# Nanobody substitutions against acyl-coenzyme A thioesterase 13

The target is acyl-coenzyme A thioesterase 13: MLLFIPFLVIQMKLHSATPGKVVCEMKVEEEHTNRGGTLHGGLTATLVDVVSTAALLYTERAAPGVSVDMNITYTSAAKIGEDILITAQILKQGKTLAFATVDLTNKATGKLIAQGRHTKFLGN

Starting nanobody: QVQLVESGGGLVQPGGSLRLSCAASGFTFSINFDTWVRQAPGKGPEWIAVIIFDVPLIRTDSTKGRFTISRDNAKNTLYLQMTSLKPEDTALYYCAKYALDGRGRLRYYRGPGTQVTVSS

Predicted structure:
């Protein structure tokens, strides 16, 4: 089953950006959640992809690349009304591959919601 | 159908200025990263400027202070203002957009480019 996400409603604020590290902020709204009122796991995967790609684009040799592998560990729920931080770091960027980590945390408490690893192939 | 079309290139003398435009149409996706890329003869592509979440960044030291990226969201148009142009700025300039598709994946879109030639 394909995850259906109404992308017109994904609004993120840039909290900070430096070469290889980007922090974004998003408020969890109803359209971001499953029927149980918690952040959709598929949207979490999209946020990992988007924010890690943003972090890569801020590096000197940025190409957006293509996903080779994405691993996501879901540790707790995020509920409607909560603000989350999405922190992406480029762990290593070679000529061919880039390796990133992405943490989703509750902004108010710091509790880990999910942690992603994202490997991208840097071809054009 | 997604389309990006650049304009504003041409021949200009050293020290001159140009404003490049990139008209975007057919994009129905949320979240867009807008970029300007240039490619000189015999060289690889160079990502010179990017807008991520409406925050612009000039990526190369050689163009910092001389080039400015901006976007008019109402006109769906990306701009590159270039000043103090040098012969080494001669290149094909294209805009590129990284946009989410309907499955939540970033996709790369680019235009055909506009030629900038800086020569006496």
């Amino acid at each position: 089953m394909l995850l259906f996400i109404p992308f017109l409603v994904i609004q993120m604020k840039l909290h900070s950006a430096t070469p290889g590290k980007v922090v974004c902020e998003m408020k969890v709204e109803e359209e971001h959640t499953n029927r149980g009122g918690t952040l959709h796991g598929g949207l979490t995967a999209t946020l990992v992809d988007v924010v890690s790609t943003a972090a890569l684009l801020y590096t000197e040799r940025a190409a957006p690349g293509v996903s080779v592998d994405m691993n996501i560990t879901y540790t707790s729920a995020a509920k409607i009304g909560e603000d989350i931080l999405i922190t992406a770091q480029i762990l290593k960027q070679g000529k061919t591959l880039a390796f990133a980590t992405v943490d989703l945390t509750n902004k108010a408490t710091g509790k880990l919601i999910a942690q992603g690893r994202h490997t991208k192939f840097l071809g054009n | 159908q997604v389309q990006l079309v650049e304009s504003g290139g041409g021949l200009v003398q050293p020290g001159g200025s140009l404003r490049l435009s990139c008209a975007a149409s057919g994009f129905t996706f949320s979240i867009n990263f807008d970029t300007w890329v240039r490619q000189a003869p015999g060289k690889g592509p160079e990502w010179i400027a990017v807008i991520i979440f409406d925050v612009p960044l000039i990526r190369t030291d050689s163009t910092k202070g001389r080039f400015t990226i901006s976007r008019d969201n109402a006109k769906n148009t990306l701009y590159l203002q270039m000043t103090s142009l040098k012969p080494e700025d001669t290149a094909l300039y294209y805009c590129a957009k990284y946009a989410l598709d309907g499955r939540g994946r970033l996709r790369y879109y680019r235009g055909p480019g506009t030629q900038v030639t800086v020569s006496s």

All structures and changes in binding described here are computed predictions, not measurements.

## CDR3 and CDR2 around the target's Thr46–Tyr58 helix

The first design changes binder leucine 106 to glutamine (numbering is sequential along each chain) and is predicted to bind more weakly. In CDR3, Leu106 lies against target Val50 and Thr53. Glutamine meets target Leu2 instead, and the pose shifts. A polar amide probably suits this patch of helix less well than a hydrocarbon does.

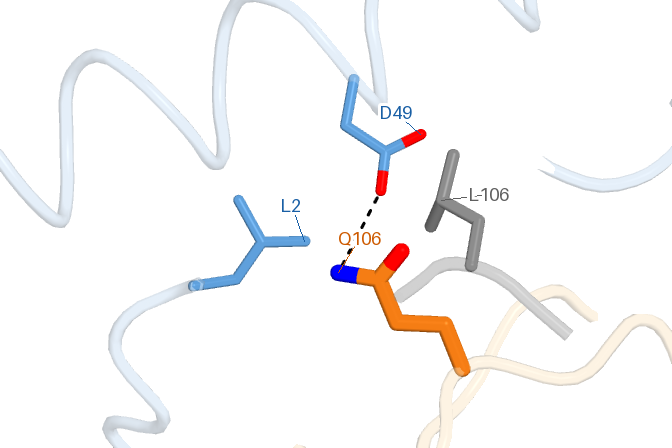
Leucine 106 (gray, old binder overlaid on the new pose) to glutamine (orange), with target Leu2 and Asp49 (blue). Throughout, dashed lines are the polar contacts of just the one model drawn; the discussion ignores those that don't recur across predictions.

Changing arginine 59 to phenylalanine in CDR2 is predicted to be strongly deleterious. Arg59 hydrogen-bonds to the backbone of target Leu57, Thr59 and Glu60, where the helix gives way to a loop. A phenyl ring cannot make those bonds, a likely cause, although the variant cannot be placed reliably enough to read its contacts.

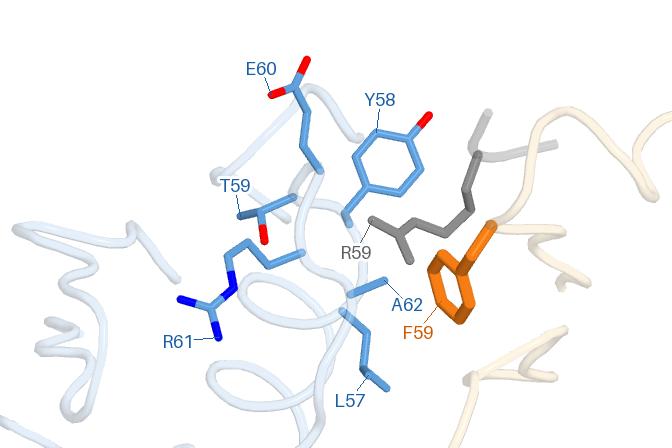
Arginine 59 to phenylalanine, with target Leu57 through Ala62.

With tyrosine 98 to glutamate in CDR3, predicted affinity is far lower. The tyrosine rests against target Leu57 and Pro64, while the glutamate design has no dependable binding geometry. Putting a charge beside those nonpolar side chains is plausibly costly.

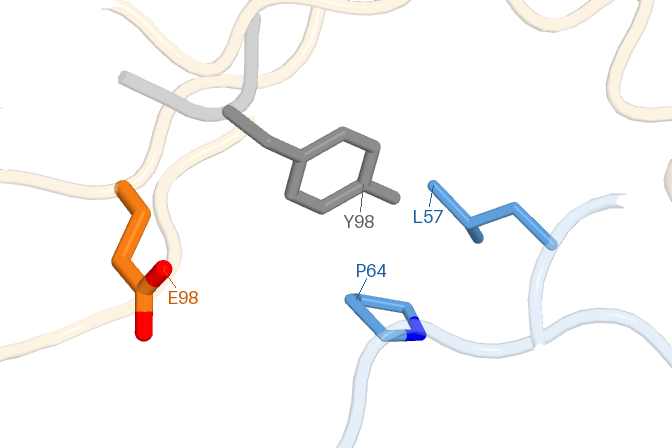
Tyrosine 98 to glutamate, with target Leu57 and Pro64.

## CDR1 and the helix-facing side of CDR2 and CDR3

Phenylalanine 29 to serine, in CDR1, gives a better predicted binder, which becomes the parent sequence. Neither residue keeps a consistent contact with the target, so direct contacts do not explain the gain. An effect on loop shape is possible.

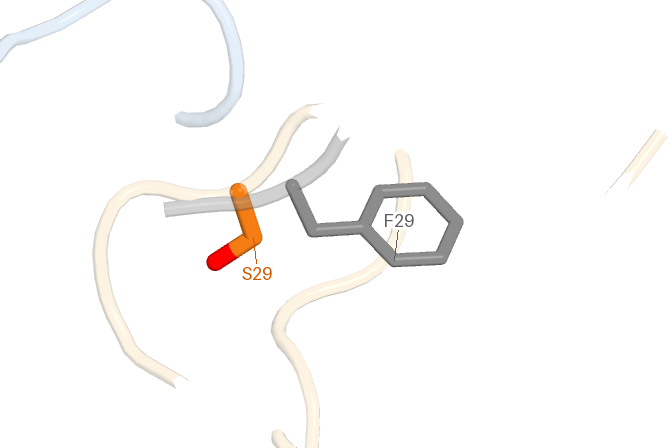
Phenylalanine 29 to serine, with no target residue near enough to draw.

The next design, phenylalanine 53 to methionine in CDR2, underperforms the new parent sequence in silico. The ring sits among target Met12, Leu14, Cys24, Val50 and Ala54, of which methionine retains only Met12. Binder Arg59 also loses its bond to the target's Glu60 backbone. Hydrophobicity alone seems insufficient here, and a broad ring probably fills the site better than a thin, flexible chain.

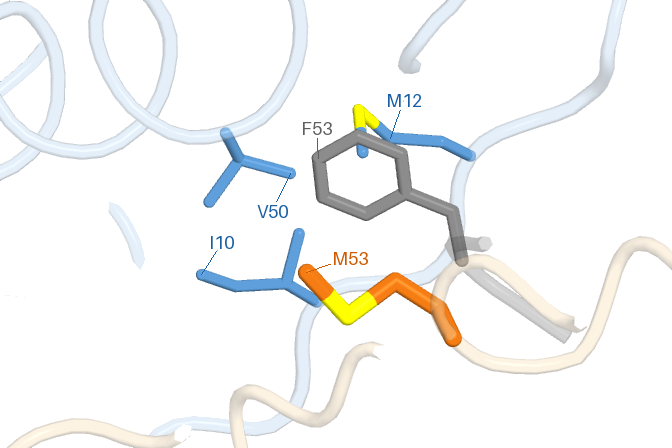
Phenylalanine 53 to methionine, old binder overlaid on the new pose, with target Ile10, Met12 and Val50.

Tyrosine 98 to arginine is predicted to be deleterious. Contacts with target Thr53, Leu57 and Pro64 give way to a salt bridge with Asp49, but the arginine also comes close to the target's positive Lys120. The pose shifts, and binder Ile31 leaves target Ile10 and Val50. Since both charges fare poorly at position 98, the ring's nonpolar surface probably matters more than an ion pair.

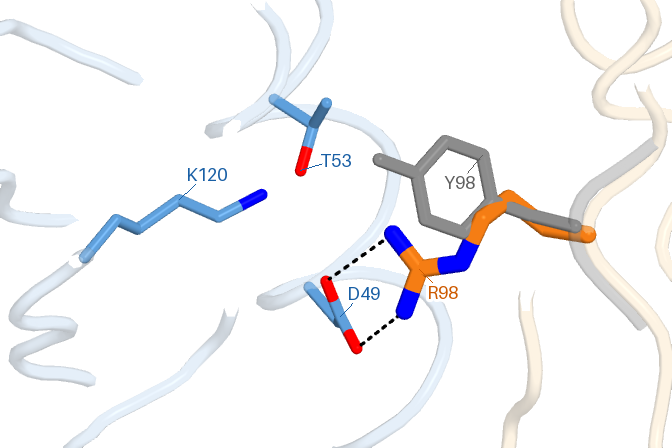
Tyrosine 98 to arginine, old binder overlaid on the new pose, with target Asp49, Thr53 and Lys120.

Changing leucine 106 to asparagine lowers predicted affinity. In the parent sequence, Leu106 covers target Val50 and Thr53 while its backbone hydrogen-bonds to Asp49. Asparagine only grazes Asp49, the pose moves, and binder Gly104 loses its backbone bond to target Thr46. As with glutamine, a new hydrogen bond from binder Tyr98 to target Asp49 apparently fails to compensate.

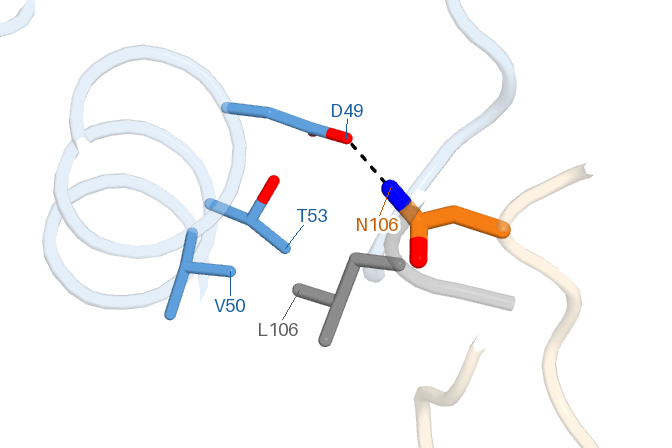
Leucine 106 to asparagine, with target Asp49, Val50 and Thr53.

Isoleucine 52 to methionine, in CDR2, is predicted to be neutral and is not kept. Methionine preserves contact with target Ala54 and Tyr58 but gives up Leu57. Elsewhere, backbone bonds form between CDR1 and target Leu8, while bonds to target Ile10 and Thr46 disappear. These changes may roughly cancel.

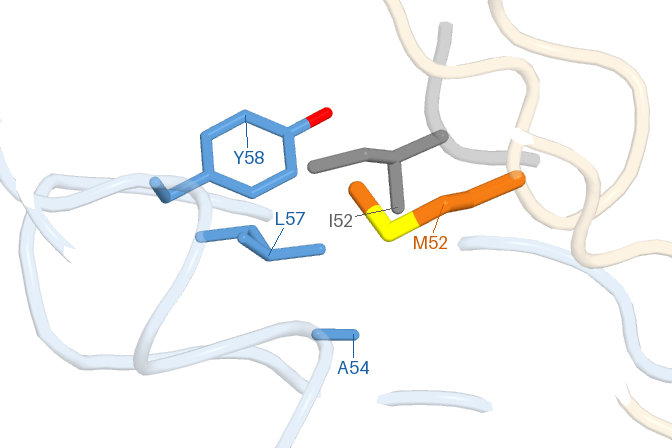
Isoleucine 52 to methionine, with target Ala54, Leu57 and Tyr58.

## CDR3, CDR1 and the target's N-terminal segment

With glycine 102 to methionine in CDR3, the nanobody is predicted to bind more tightly, and the substitution joins Ser29 in the parent sequence. Glycine only brushes target Phe4 and Pro6, whereas methionine lies against Phe7. Added nonpolar surface beside this greasy segment may help, as may a less flexible backbone.

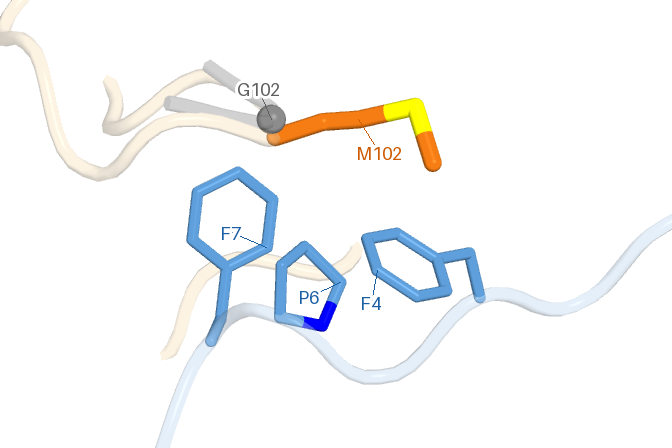
Glycine 102 to methionine, with target Phe4, Pro6 and Phe7.

Threonine 35 to leucine, in CDR1, is predicted to be beneficial and is carried forward too. Threonine has no persistent target contact, and leucine only just reaches target Leu57. Meanwhile, binder Ser30, Val55 and Met102 lose contacts with target Ile10, Leu14 and Phe7, respectively. The contacts do not account for the gain, though leucine might support neighbouring binder side chains.

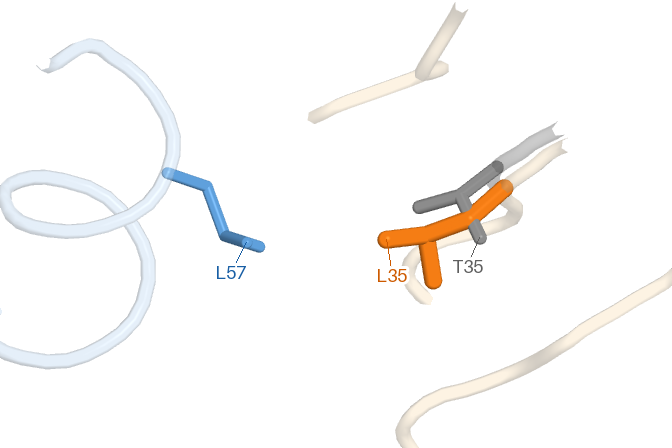
Threonine 35 to leucine, with target Leu57.

Methionine 102 to proline leaves predicted affinity about the same, so methionine stays. In this parent sequence, Met102 merely skims target Phe4 and Pro6. Proline sits more firmly against Phe4, but binder Leu106 loses its packing with target Asp49, possibly an even trade.

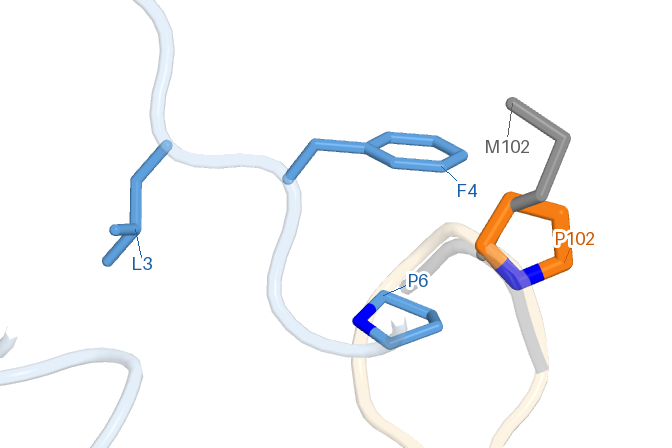
Methionine 102 to proline, with target Leu3, Phe4 and Pro6.

In CDR1, asparagine 32 to proline performs like the parent sequence in silico and is not adopted. Asparagine has no regular target partner, while proline meets target Leu3. Binder Ser29 and Ser30 also engage the target's N-terminal residues, but binder Ile31 loses target Ile10 and Val50. The loop seems to relocate its contacts without a net benefit.

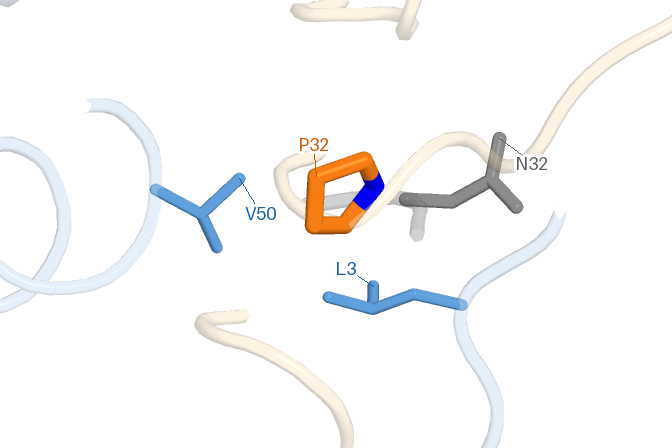
Asparagine 32 to proline, with target Leu3 and Val50.

Nearby, threonine 28 to isoleucine is predicted to be neutral, leaving the parent sequence unchanged. Thr28 rests against target Phe7, whereas isoleucine makes no lasting contact. Binder Phe27 picks up target Pro6 and Phe7, and binder Leu100 also reaches Pro6, which may offset the loss.

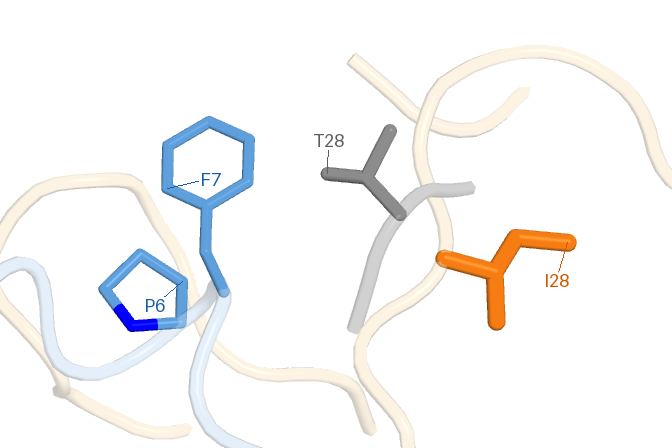
Threonine 28 to isoleucine, with target Pro6 and Phe7.

## The target's Thr59–Gly65 loop and the middle of CDR3

Tyrosine 108 to aspartate, in CDR3, yields a poorer predicted binder. The tyrosine lies against target Pro64, but aspartate finds no stable partner, and binder Tyr98 loses target Leu57. Aromatic rings often pair well with proline, and a short carboxylate is probably a poor replacement for that surface.

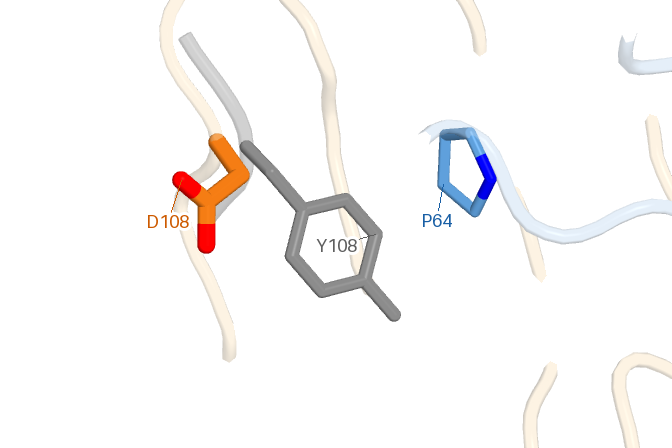
Tyrosine 108 to aspartate, with target Pro64.

For arginine 59 to isoleucine, predicted affinity is lower. The hydrogen bond to the target's Thr59 backbone gives way to glancing contact with target Leu57 and Glu60, although binder Val55 regains target Leu14. Together with the phenylalanine result, this suggests that the exposed backbone favors a hydrogen-bond donor over nonpolar bulk.

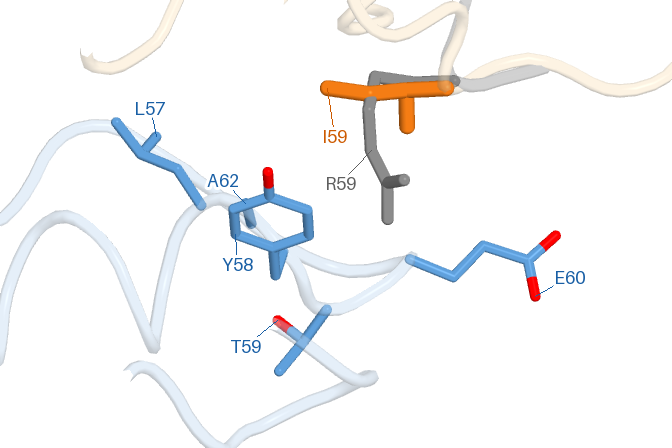
Arginine 59 to isoleucine, with target Leu57, Tyr58, Thr59, Glu60 and Ala62.

Changing methionine 102 to arginine makes no clear difference to predicted binding and is not retained. Light contact with target Phe4 and Pro6 becomes equally light contact with Ile5 and Pro6, and binder Leu106 loses its packing against target Asp49. Methionine, proline and arginine perform alike, so the earlier gain may owe more to replacing glycine than to any particular hydrophobic contact.

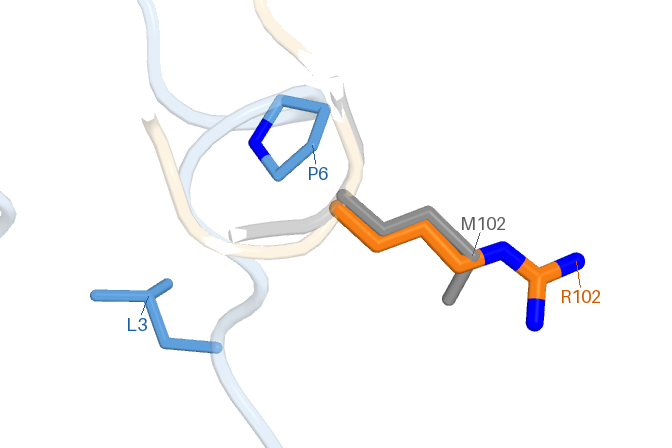
Methionine 102 to arginine, with target Leu3 and Pro6.

## The whole interface

The best design combines phenylalanine 29 to serine, threonine 35 to leucine and glycine 102 to methionine. It is a far better predicted binder than the starting nanobody, and its interface is modelled with confidence.

Final sequence: QVQLVESGGGLVQPGGSLRLSCAASGFTSSINFDLWVRQAPGKGPEWIAVIIFDVPLIRTDSTKGRFTISRDNAKNTLYLQMTSLKPEDTALYYCAKYALDMRGRLRYYRGPGTQVTVSS

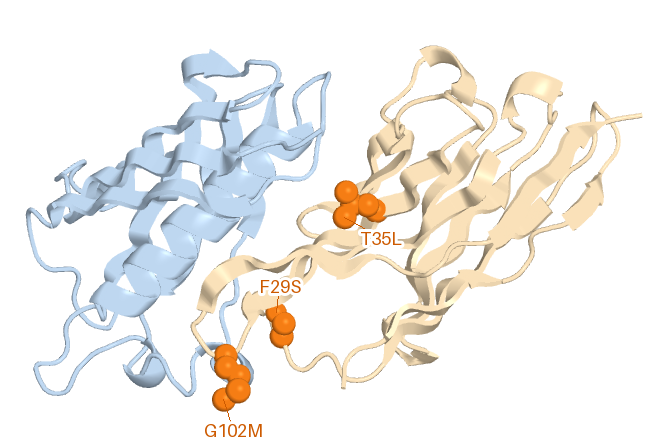
The final complex, with the target pale blue, the binder pale orange and the side chains that differ from the start as orange spheres.

The predictions favor a largely nonpolar face over the target helix and its adjoining loop. Binder Ile31, Phe33, Ile52, Phe53 and Leu106 cover the helix from Val50 to Tyr58, while binder Trp47, Tyr98 and Tyr108 gather around target Pro64. Among the residues compared, aromatics are preferred at binder positions 53, 98 and 108, and leucine at 106. Position 52 accepts isoleucine or methionine.

Polar contacts border this face. Binder Arg59 is favored, apparently as a donor to the target backbone. Binder Arg105 forms a modelled salt bridge with target Asp49 and a hydrogen bond with Ser67, though no substitution tests it, nor Ile31, Phe33 or Trp47.

The predicted gains come from positions with little or no direct contact: serine at 29, leucine at 35 and a replacement for glycine at 102. The predictions therefore favor varying such positions while preserving the main contacts, and avoiding charge at 98, aspartate at 108, polar amides at 106, methionine at 53 and nonpolar side chains at 59.